# Fitting a nanobody to a MarR-family regulator

How do you grip a surface that is greasy in the middle and charged around the edges? This site on a MarR-family transcriptional regulator from Actinoplanes offers helical leucines and alanines, with acidic side chains to one side and an arginine-bearing loop to another. A binder has to cover the hydrocarbon without burying charges unpartnered.

The target: MTDPVAEPAAYWTGAAHRALIAFTRAREAELGLTHAQFCLLRALTERDDRTLQDLNRDLRAHLLTTDDLAAEAESLLDRHLVTVDRHGRLRITAAGHTARDEQSRHLPEIAARIHAGIPDADYNAALSVLRQIVTNVS

The starting nanobody: QVQLQESGGGLVQPGGSLRLSCAASGFWDRIVFSRWYRQAPGEEREFVAFIFSTGRYTNYADSVKGRFTISRDNGKNTLYLQMNSLKPEDTAVYFCVARAGNSPASWGQGTQVTVSS

Co-folded model of the target and the binder:
Amino acid sequence: MTDPVAEPAAYWTGAAHRALIAFTRAREAELGLTHAQFCLLRALTERDDRTLQDLNRDLRAHLLTTDDLAAEAESLLDRHLVTVDRHGRLRITAAGHTARDEQSRHLPEIAARIHAGIPDADYNAALSVLRQIVTNVS
Amino acid sequence: QVQLQESGGGLVQPGGSLRLSCAASGFWDRIVFSRWYRQAPGEEREFVAFIFSTGRYTNYADSVKGRFTISRDNGKNTLYLQMNSLKPEDTAVYFCVARAGNSPASWGQGTQVTVSS
């Protein structure tokens, strides 16, 4: 363990966030769908026929400001994983469902690597602490 | 596949304005994703602006935010790029890009914009 700075929660949450994002997104891309593409397909599985504007609003919490959701949607169109109608509504295809399901099957493996060496009780306590910190400073 | 024709390029002094037009022939009601790109000599194409067909979702490159506005005119089947406060760095060939429905994106031929004193 490196020595923490004077604001250890701010330091370690930043470091963990960067590491988790880098790791998770690299693993997702290796499976064939970027994070944004997976989020798009998941959202359309839950409720189809949605515009890009609605999806951008609803997925904002799951995406980085640098993510280009329009470009990701166009990539899915090129791969025939979604379609778009004349009113701008996106719809997931059968191939899109297959791709989303296949990537979902591997998410527990990603989680297992993140949890490696961490007892479940410790992980859950850490989450509770982080949620309380968010409440305390909001 | 949609056919796109740009116009409105030209020579303008720094601080000036131009409005680029991109006329679409056929398939206008199916054009959902539209963009402007630009390419300066010896450089790669650079994203400039995006508009989703309803007009409520737009996005811009940081270098043009506040100066450029993308829009559409459904009565004229035309996409526009209003360029204000032009700088020499904006000198490039500007390309209109659009997708009709599920078809691959189509590119116009480009229109030259030159900003110099």

Numbering runs sequentially along each chain, with no antibody scheme. Every structure and binding effect here is computed, not measured. Each step modifies the working design, the best so far, and is judged against it.

## Aromatic contacts and neighboring loops

Problem: The binder's F52 rests against target T51, L52 and G88, while its G101 grazes target V84. What does F52N+G101R do to the interaction?

Solution: It is predicted to loosen it greatly, and no reliable complex emerges. Trading a ring for a polar amide may uncover target L52, but the bulky new arginine could also be responsible.

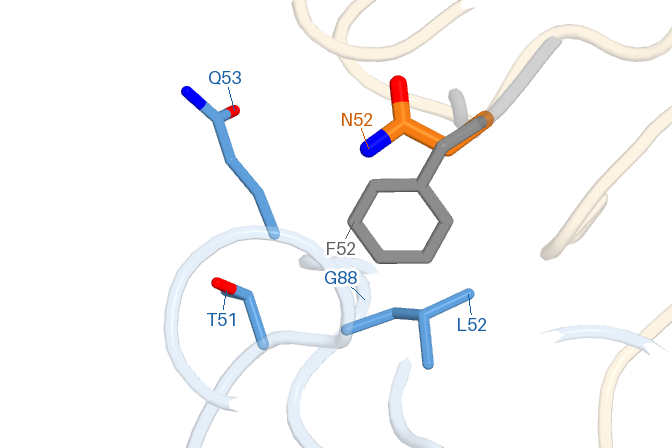
F52N near target T51, L52, Q53 and G88, overlaid on the earlier pose; close-ups show old side chains in gray, new in orange and target residues in blue. These views use one predicted model apiece and draw its polar contacts as dashes; only those that persist from model to model count as bonds in the text.

Problem: The binder's F33 lies against target L52, A73, E74 and L77. Is there any binding penalty from F33L?

Solution: Yes, a large predicted penalty, with no dependable placement of the binder. Leucine is still hydrophobic, so the patch probably calls for the ring's size or shape as well.

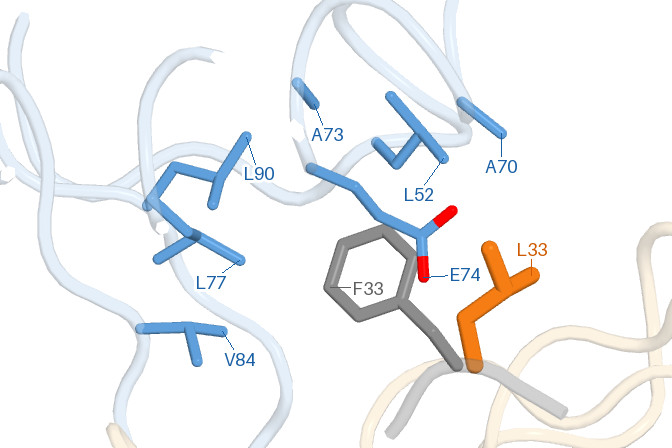
F33L among target L52, A73, E74 and L77, overlaid on the earlier pose.

Problem: The binder's T54 brushes target Q53. Its N102 touches target T83 and hydrogen-bonds to the backbone of target V84. Is T54L+N102I a gain, a loss or neutral?

Solution: A large predicted loss, leaving the binding geometry uncertain. Isoleucine's side chain cannot hydrogen-bond, which is a plausible cause, though the leucine may contribute.

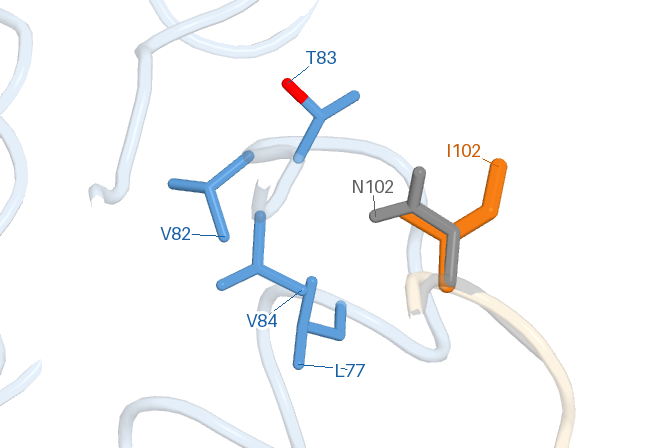
N102I beside target T83 and V84, overlaid on the earlier pose.

Problem: The binder's N102 meets the target strand at T83 and V84. Is N102G alone an improvement?

Solution: No, it is predicted to be a long way backward, with no convincing complex. Glycine and isoleucine differ greatly in size but both lack the amide, suggesting that polar contact with this strand matters.

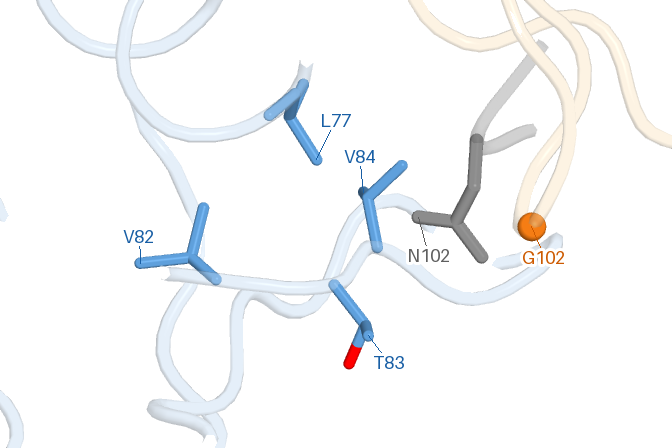
N102G beside target L77, V82, T83 and V84.

## The CDR2 loop and the charged edges

Problem: The binder's T54 makes only glancing contact with target Q53. Does T54G make a weaker binder?

Solution: Yes, much weaker by prediction, and the pose becomes unreliable. So light a contact does not explain this. Perhaps threonine helps hold CDR2 in shape.

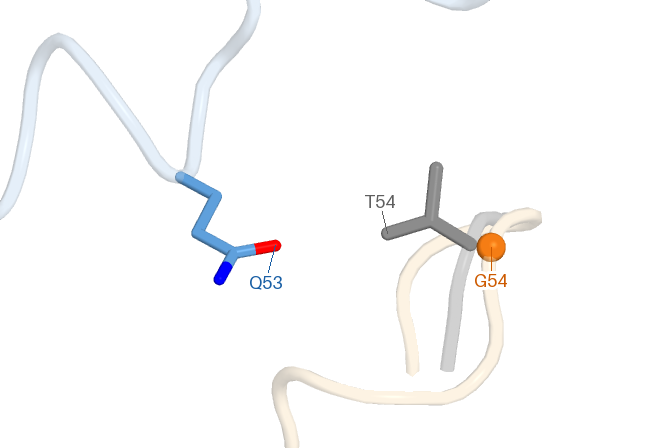
T54G near target Q53, overlaid on the earlier pose.

Problem: The binder's Y57 covers target L52, Q53 and N56. What does Y57W do to the interaction?

Solution: It tightens the modelled interaction, and Y57W joins the working design. Tryptophan meets the same three residues, and its broader ring probably covers them more fully. Other contacts shift too: binder V32 picks up target R86 and binder F33 picks up target A70, while binder F50 leaves target L52 and binder F52 leaves target T51.

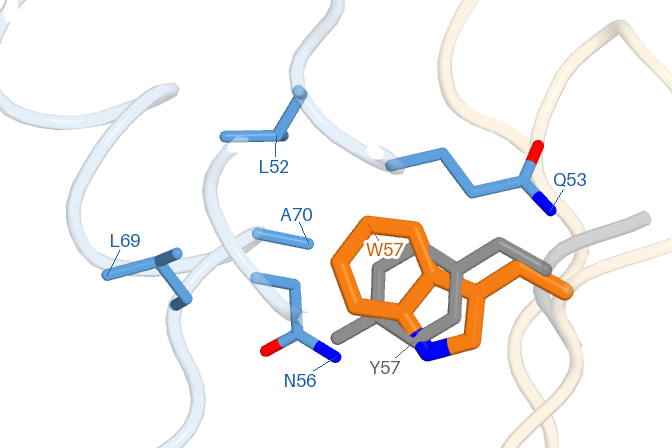
Y57W against target L52, Q53 and N56.

Problem: In the working design, binder D29 only skims target R86, while binder R35 forms salt bridges with target D68 and E74. Does D29Q+R35Y carry a binding penalty?

Solution: Yes, a heavy predicted one, and the binder finds no trustworthy position. Losing the arginine is the likelier cause, since tyrosine cannot balance two carboxylates, but the pair does not isolate it.

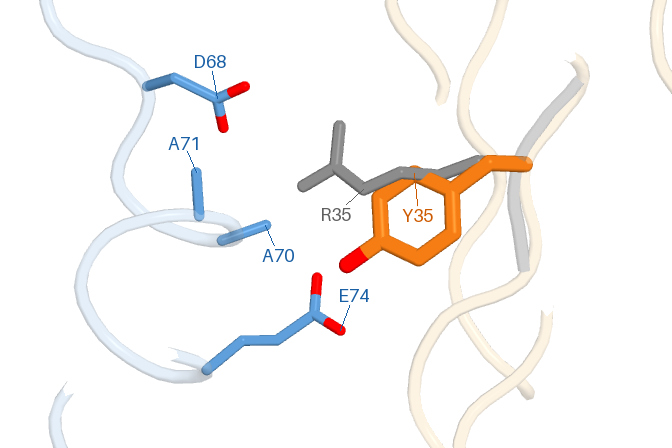
R35Y near target D68 and E74, overlaid on the earlier pose.

Problem: The binder's G55 has no consistent contact with the target. Does G55D count as a gain, a loss or neutral?

Solution: Neutral, as computed, so the glycine stays. The aspartate reaches target Q53 and binder F33 gains contact with target A73, but binder T54 loses a hydrogen bond it now makes to target Q53. These changes may cancel.

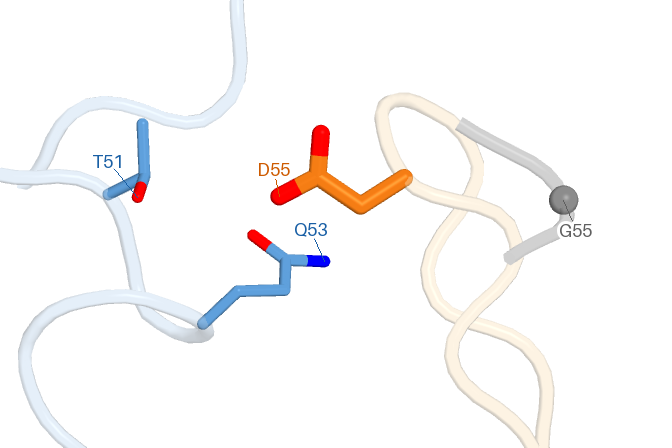
G55D near target T51 and Q53, with the old binder overlaid on the new pose.

Problem: The binder's S53 lightly touches target R86 and H87, and its R56 lightly touches target Q53. Does S53V+R56G improve on the working design?

Solution: Yes, it is a predicted improvement, and both substitutions are carried forward alongside Y57W. Valine settles against target H87, while glycine remains marginal to target Q53. Valine may offer the histidine ring a better nonpolar surface, and glycine may relax the loop, but neither can be credited separately.

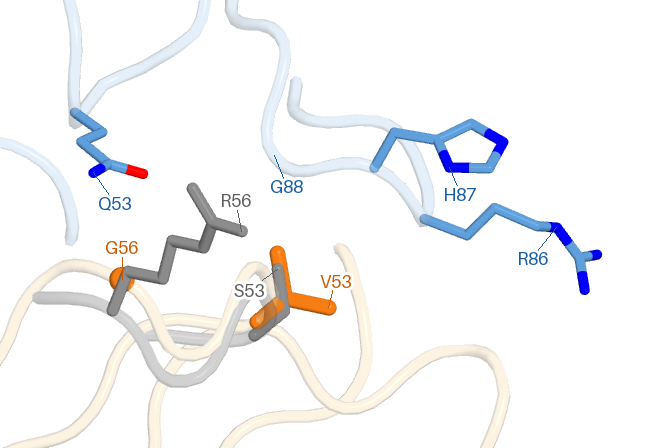
S53V+R56G near target Q53, R86, H87 and G88.

## The helical face and its rim

Problem: Binder R35 pairs with target D68 and E74, and binder F52 now contacts target L52, Q53 and G88. Does R35P+F52I weaken binding?

Solution: Yes, severely in the prediction, with no credible docked arrangement. Proline removes the charge and may distort the binder's strand, while isoleucine offers less surface than a ring. Either could hurt.

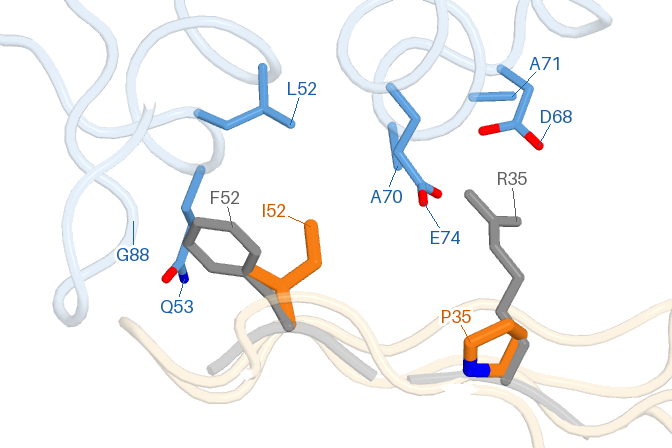
R35P+F52I with target L52, Q53, D68, E74 and G88, overlaid on the earlier pose.

Problem: Binder F50 sits against target A70, and binder G101 just reaches target V84. How does F50W+G101Q affect the interaction?

Solution: It is expected to loosen it sharply. Yet tryptophan keeps target A70 and adds a hydrogen bond to target D68, while glutamine meets target D85 and R86. These added contacts do not explain the loss; crowding or loop strain is possible.

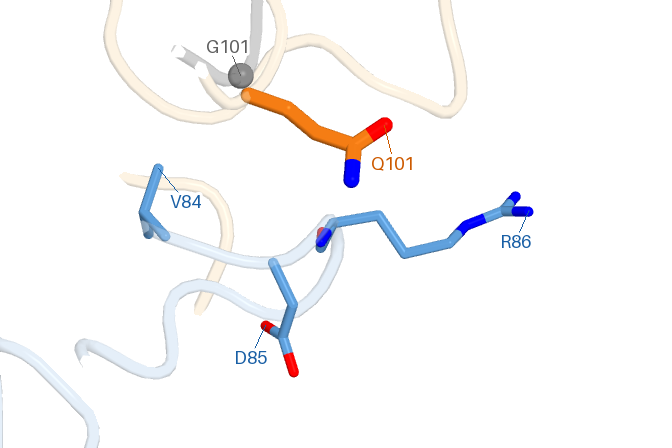
G101Q beside target V84, D85 and R86.

Problem: Binder G56 skirts target Q53. Binder R99 lies along target E74 and L77 and forms salt bridges with target E74 and D78. Is there a penalty for G56T+R99Y?

Solution: Yes, a steep predicted penalty, and no pose can be trusted. Tyrosine likely leaves the acids without a countercharge, although threonine could also restrict CDR2.

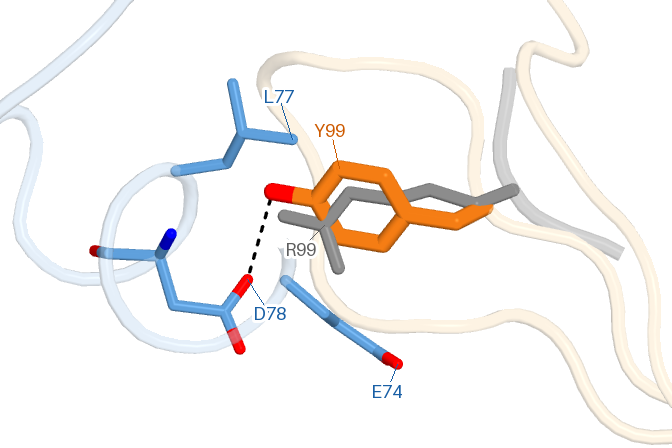
R99Y near target E74, L77 and D78.

## The salt bridges

Problem: In the current working design, binder D29 forms a salt bridge with target R86. Is D29N a gain, a loss or neutral?

Solution: Neutral by prediction, and D29 is retained. Asparagine keeps only a faint contact with target R86, and binder R35 also loses its bridge to target D68. Both pairings seem dispensable here, perhaps because water competes for them.

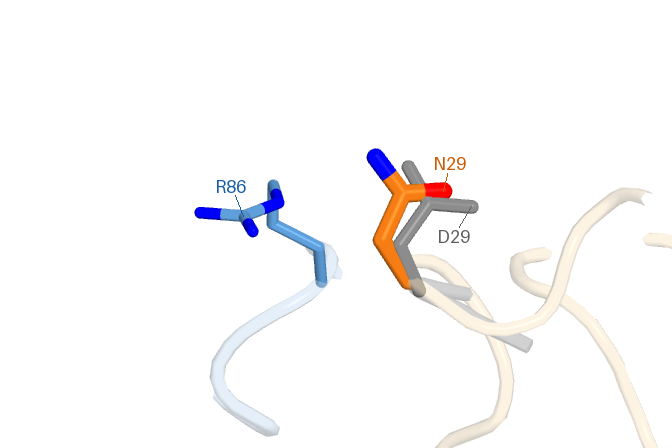
D29N beside target R86.

Problem: Binder R35 bridges target D68 and E74. Is R35L an improvement?

Solution: No, it is a major predicted setback, without a well-defined complex. This single substitution shows that the position matters by itself. Tyrosine, proline and leucine all lack a positive charge, and since the previous step tolerates losing the bridge to target D68, target E74 may be the more important partner.

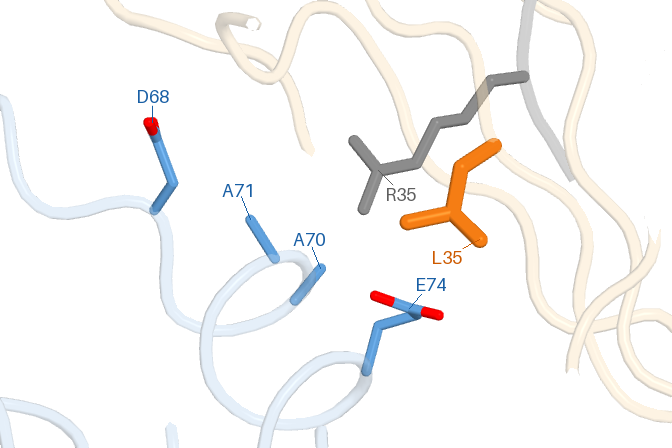
R35L near target D68, A70, A71 and E74.

Problem: Binder F52 touches target L52, Q53 and G88, and binder R99 engages target E74, L77 and D78. Does F52M+R99N make a weaker binder?

Solution: Yes, far weaker as computed, and its placement is unresolved. The pair removes both a rigid ring and a positive charge, so the cost cannot be assigned to either one.

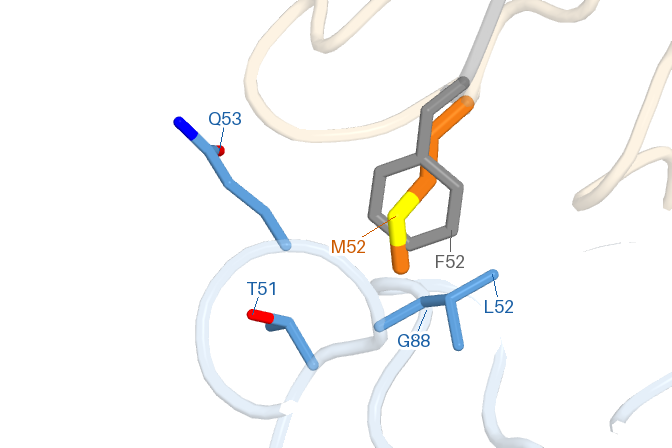
F52M near target T51, L52, Q53 and G88.

Problem: Binder R99 spans target E74, L77 and D78. What does R99N do on its own?

Solution: It loosens the predicted interaction, though less drastically. Asparagine only grazes target E74, apparently too short to reach target L77 and lacking the charge for salt bridges. The comparison suggests that F52M adds damage of its own in the previous step.

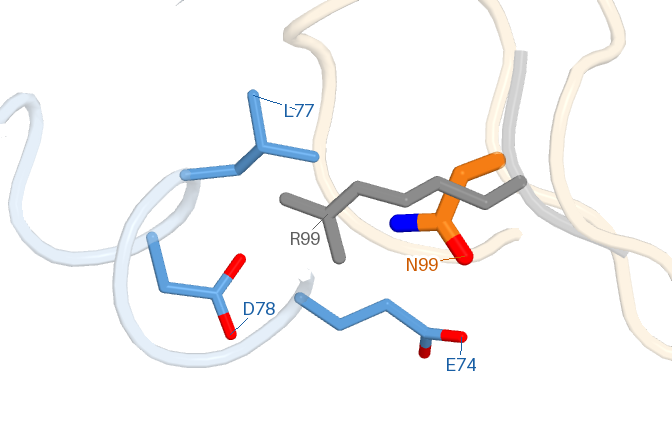
R99N near target E74, L77 and D78.

## The hydrophobic center

Problem: Binder F33 contacts target L52, A70, E74 and L77, and binder F52 contacts target L52, Q53 and G88. Does F33M+F52I bring a binding penalty?

Solution: Yes, a clear predicted penalty. Methionine retains only target E74, and isoleucine only target L52, so reduced coverage is the likely reason. Still, a complex forms, unlike with F33L in the starting design; flexible methionine may fit better than branched leucine, though the backgrounds differ. The milder result also points to R35P as a major cost in R35P+F52I.

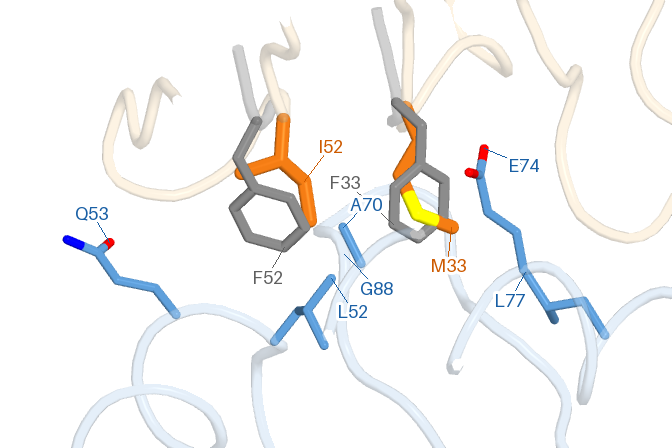
F33M+F52I among target L52, Q53, A70, E74, L77 and G88.

Problem: Binder D29 pairs with target R86, and binder F33 covers the patch between target L52 and L77. Is D29E+F33G a gain, a loss or neutral?

Solution: A large predicted loss, with no settled binding mode. Glutamate preserves the charge at a position that tolerates asparagine, so the gap left by the ring is the likelier cause, though it is not isolated.

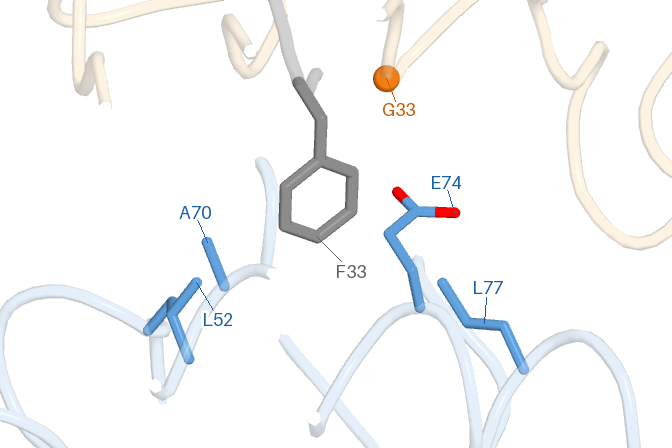
F33G near target L52, A70, E74 and L77.

## What this target wants

The best design carries S53V+R56G+Y57W. It is predicted to bind far better than the start, with moderate confidence in the modelled interface.

Its sequence: QVQLQESGGGLVQPGGSLRLSCAASGFWDRIVFSRWYRQAPGEEREFVAFIFVTGGWTNYADSVKGRFTISRDNGKNTLYLQMNSLKPEDTAVYFCVARAGNSPASWGQGTQVTVSS

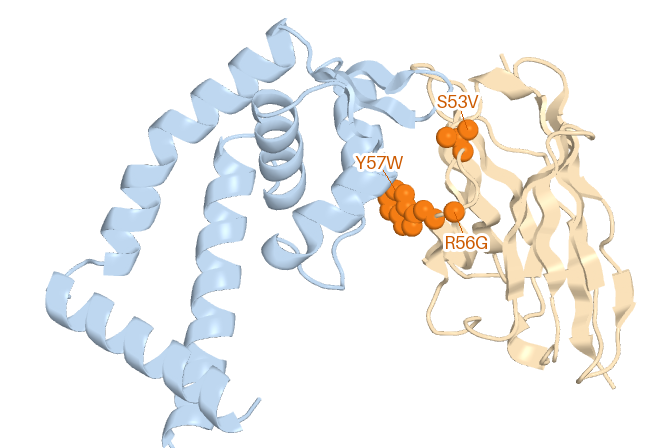
The final complex, with the target pale blue, the binder pale orange and side chains that differ from the start as orange spheres.

The predictions favor aromatic cover for the hydrophobic center: binder F33, F52 and W57 all meet target L52, and F33 extends to target L77. They favor long, positive side chains at binder positions 35 and 99, which share target E74 and reach target D68 and D78, respectively. The charge at binder position 29 appears optional.

At the rim, the predictions favor binder N102 for its hydrogen bond to the target's V84 backbone, and binder T54 beside target Q53. Binder V53, against target H87, and G56 are supported only as a pair.

Avoid shrinking the central rings, neutralizing binder R35 or R99, or stripping binder T54 or N102 to glycine. Be wary of extra bulk, too: enlarging binder F50 and G101 together adds contacts yet weakens predicted binding.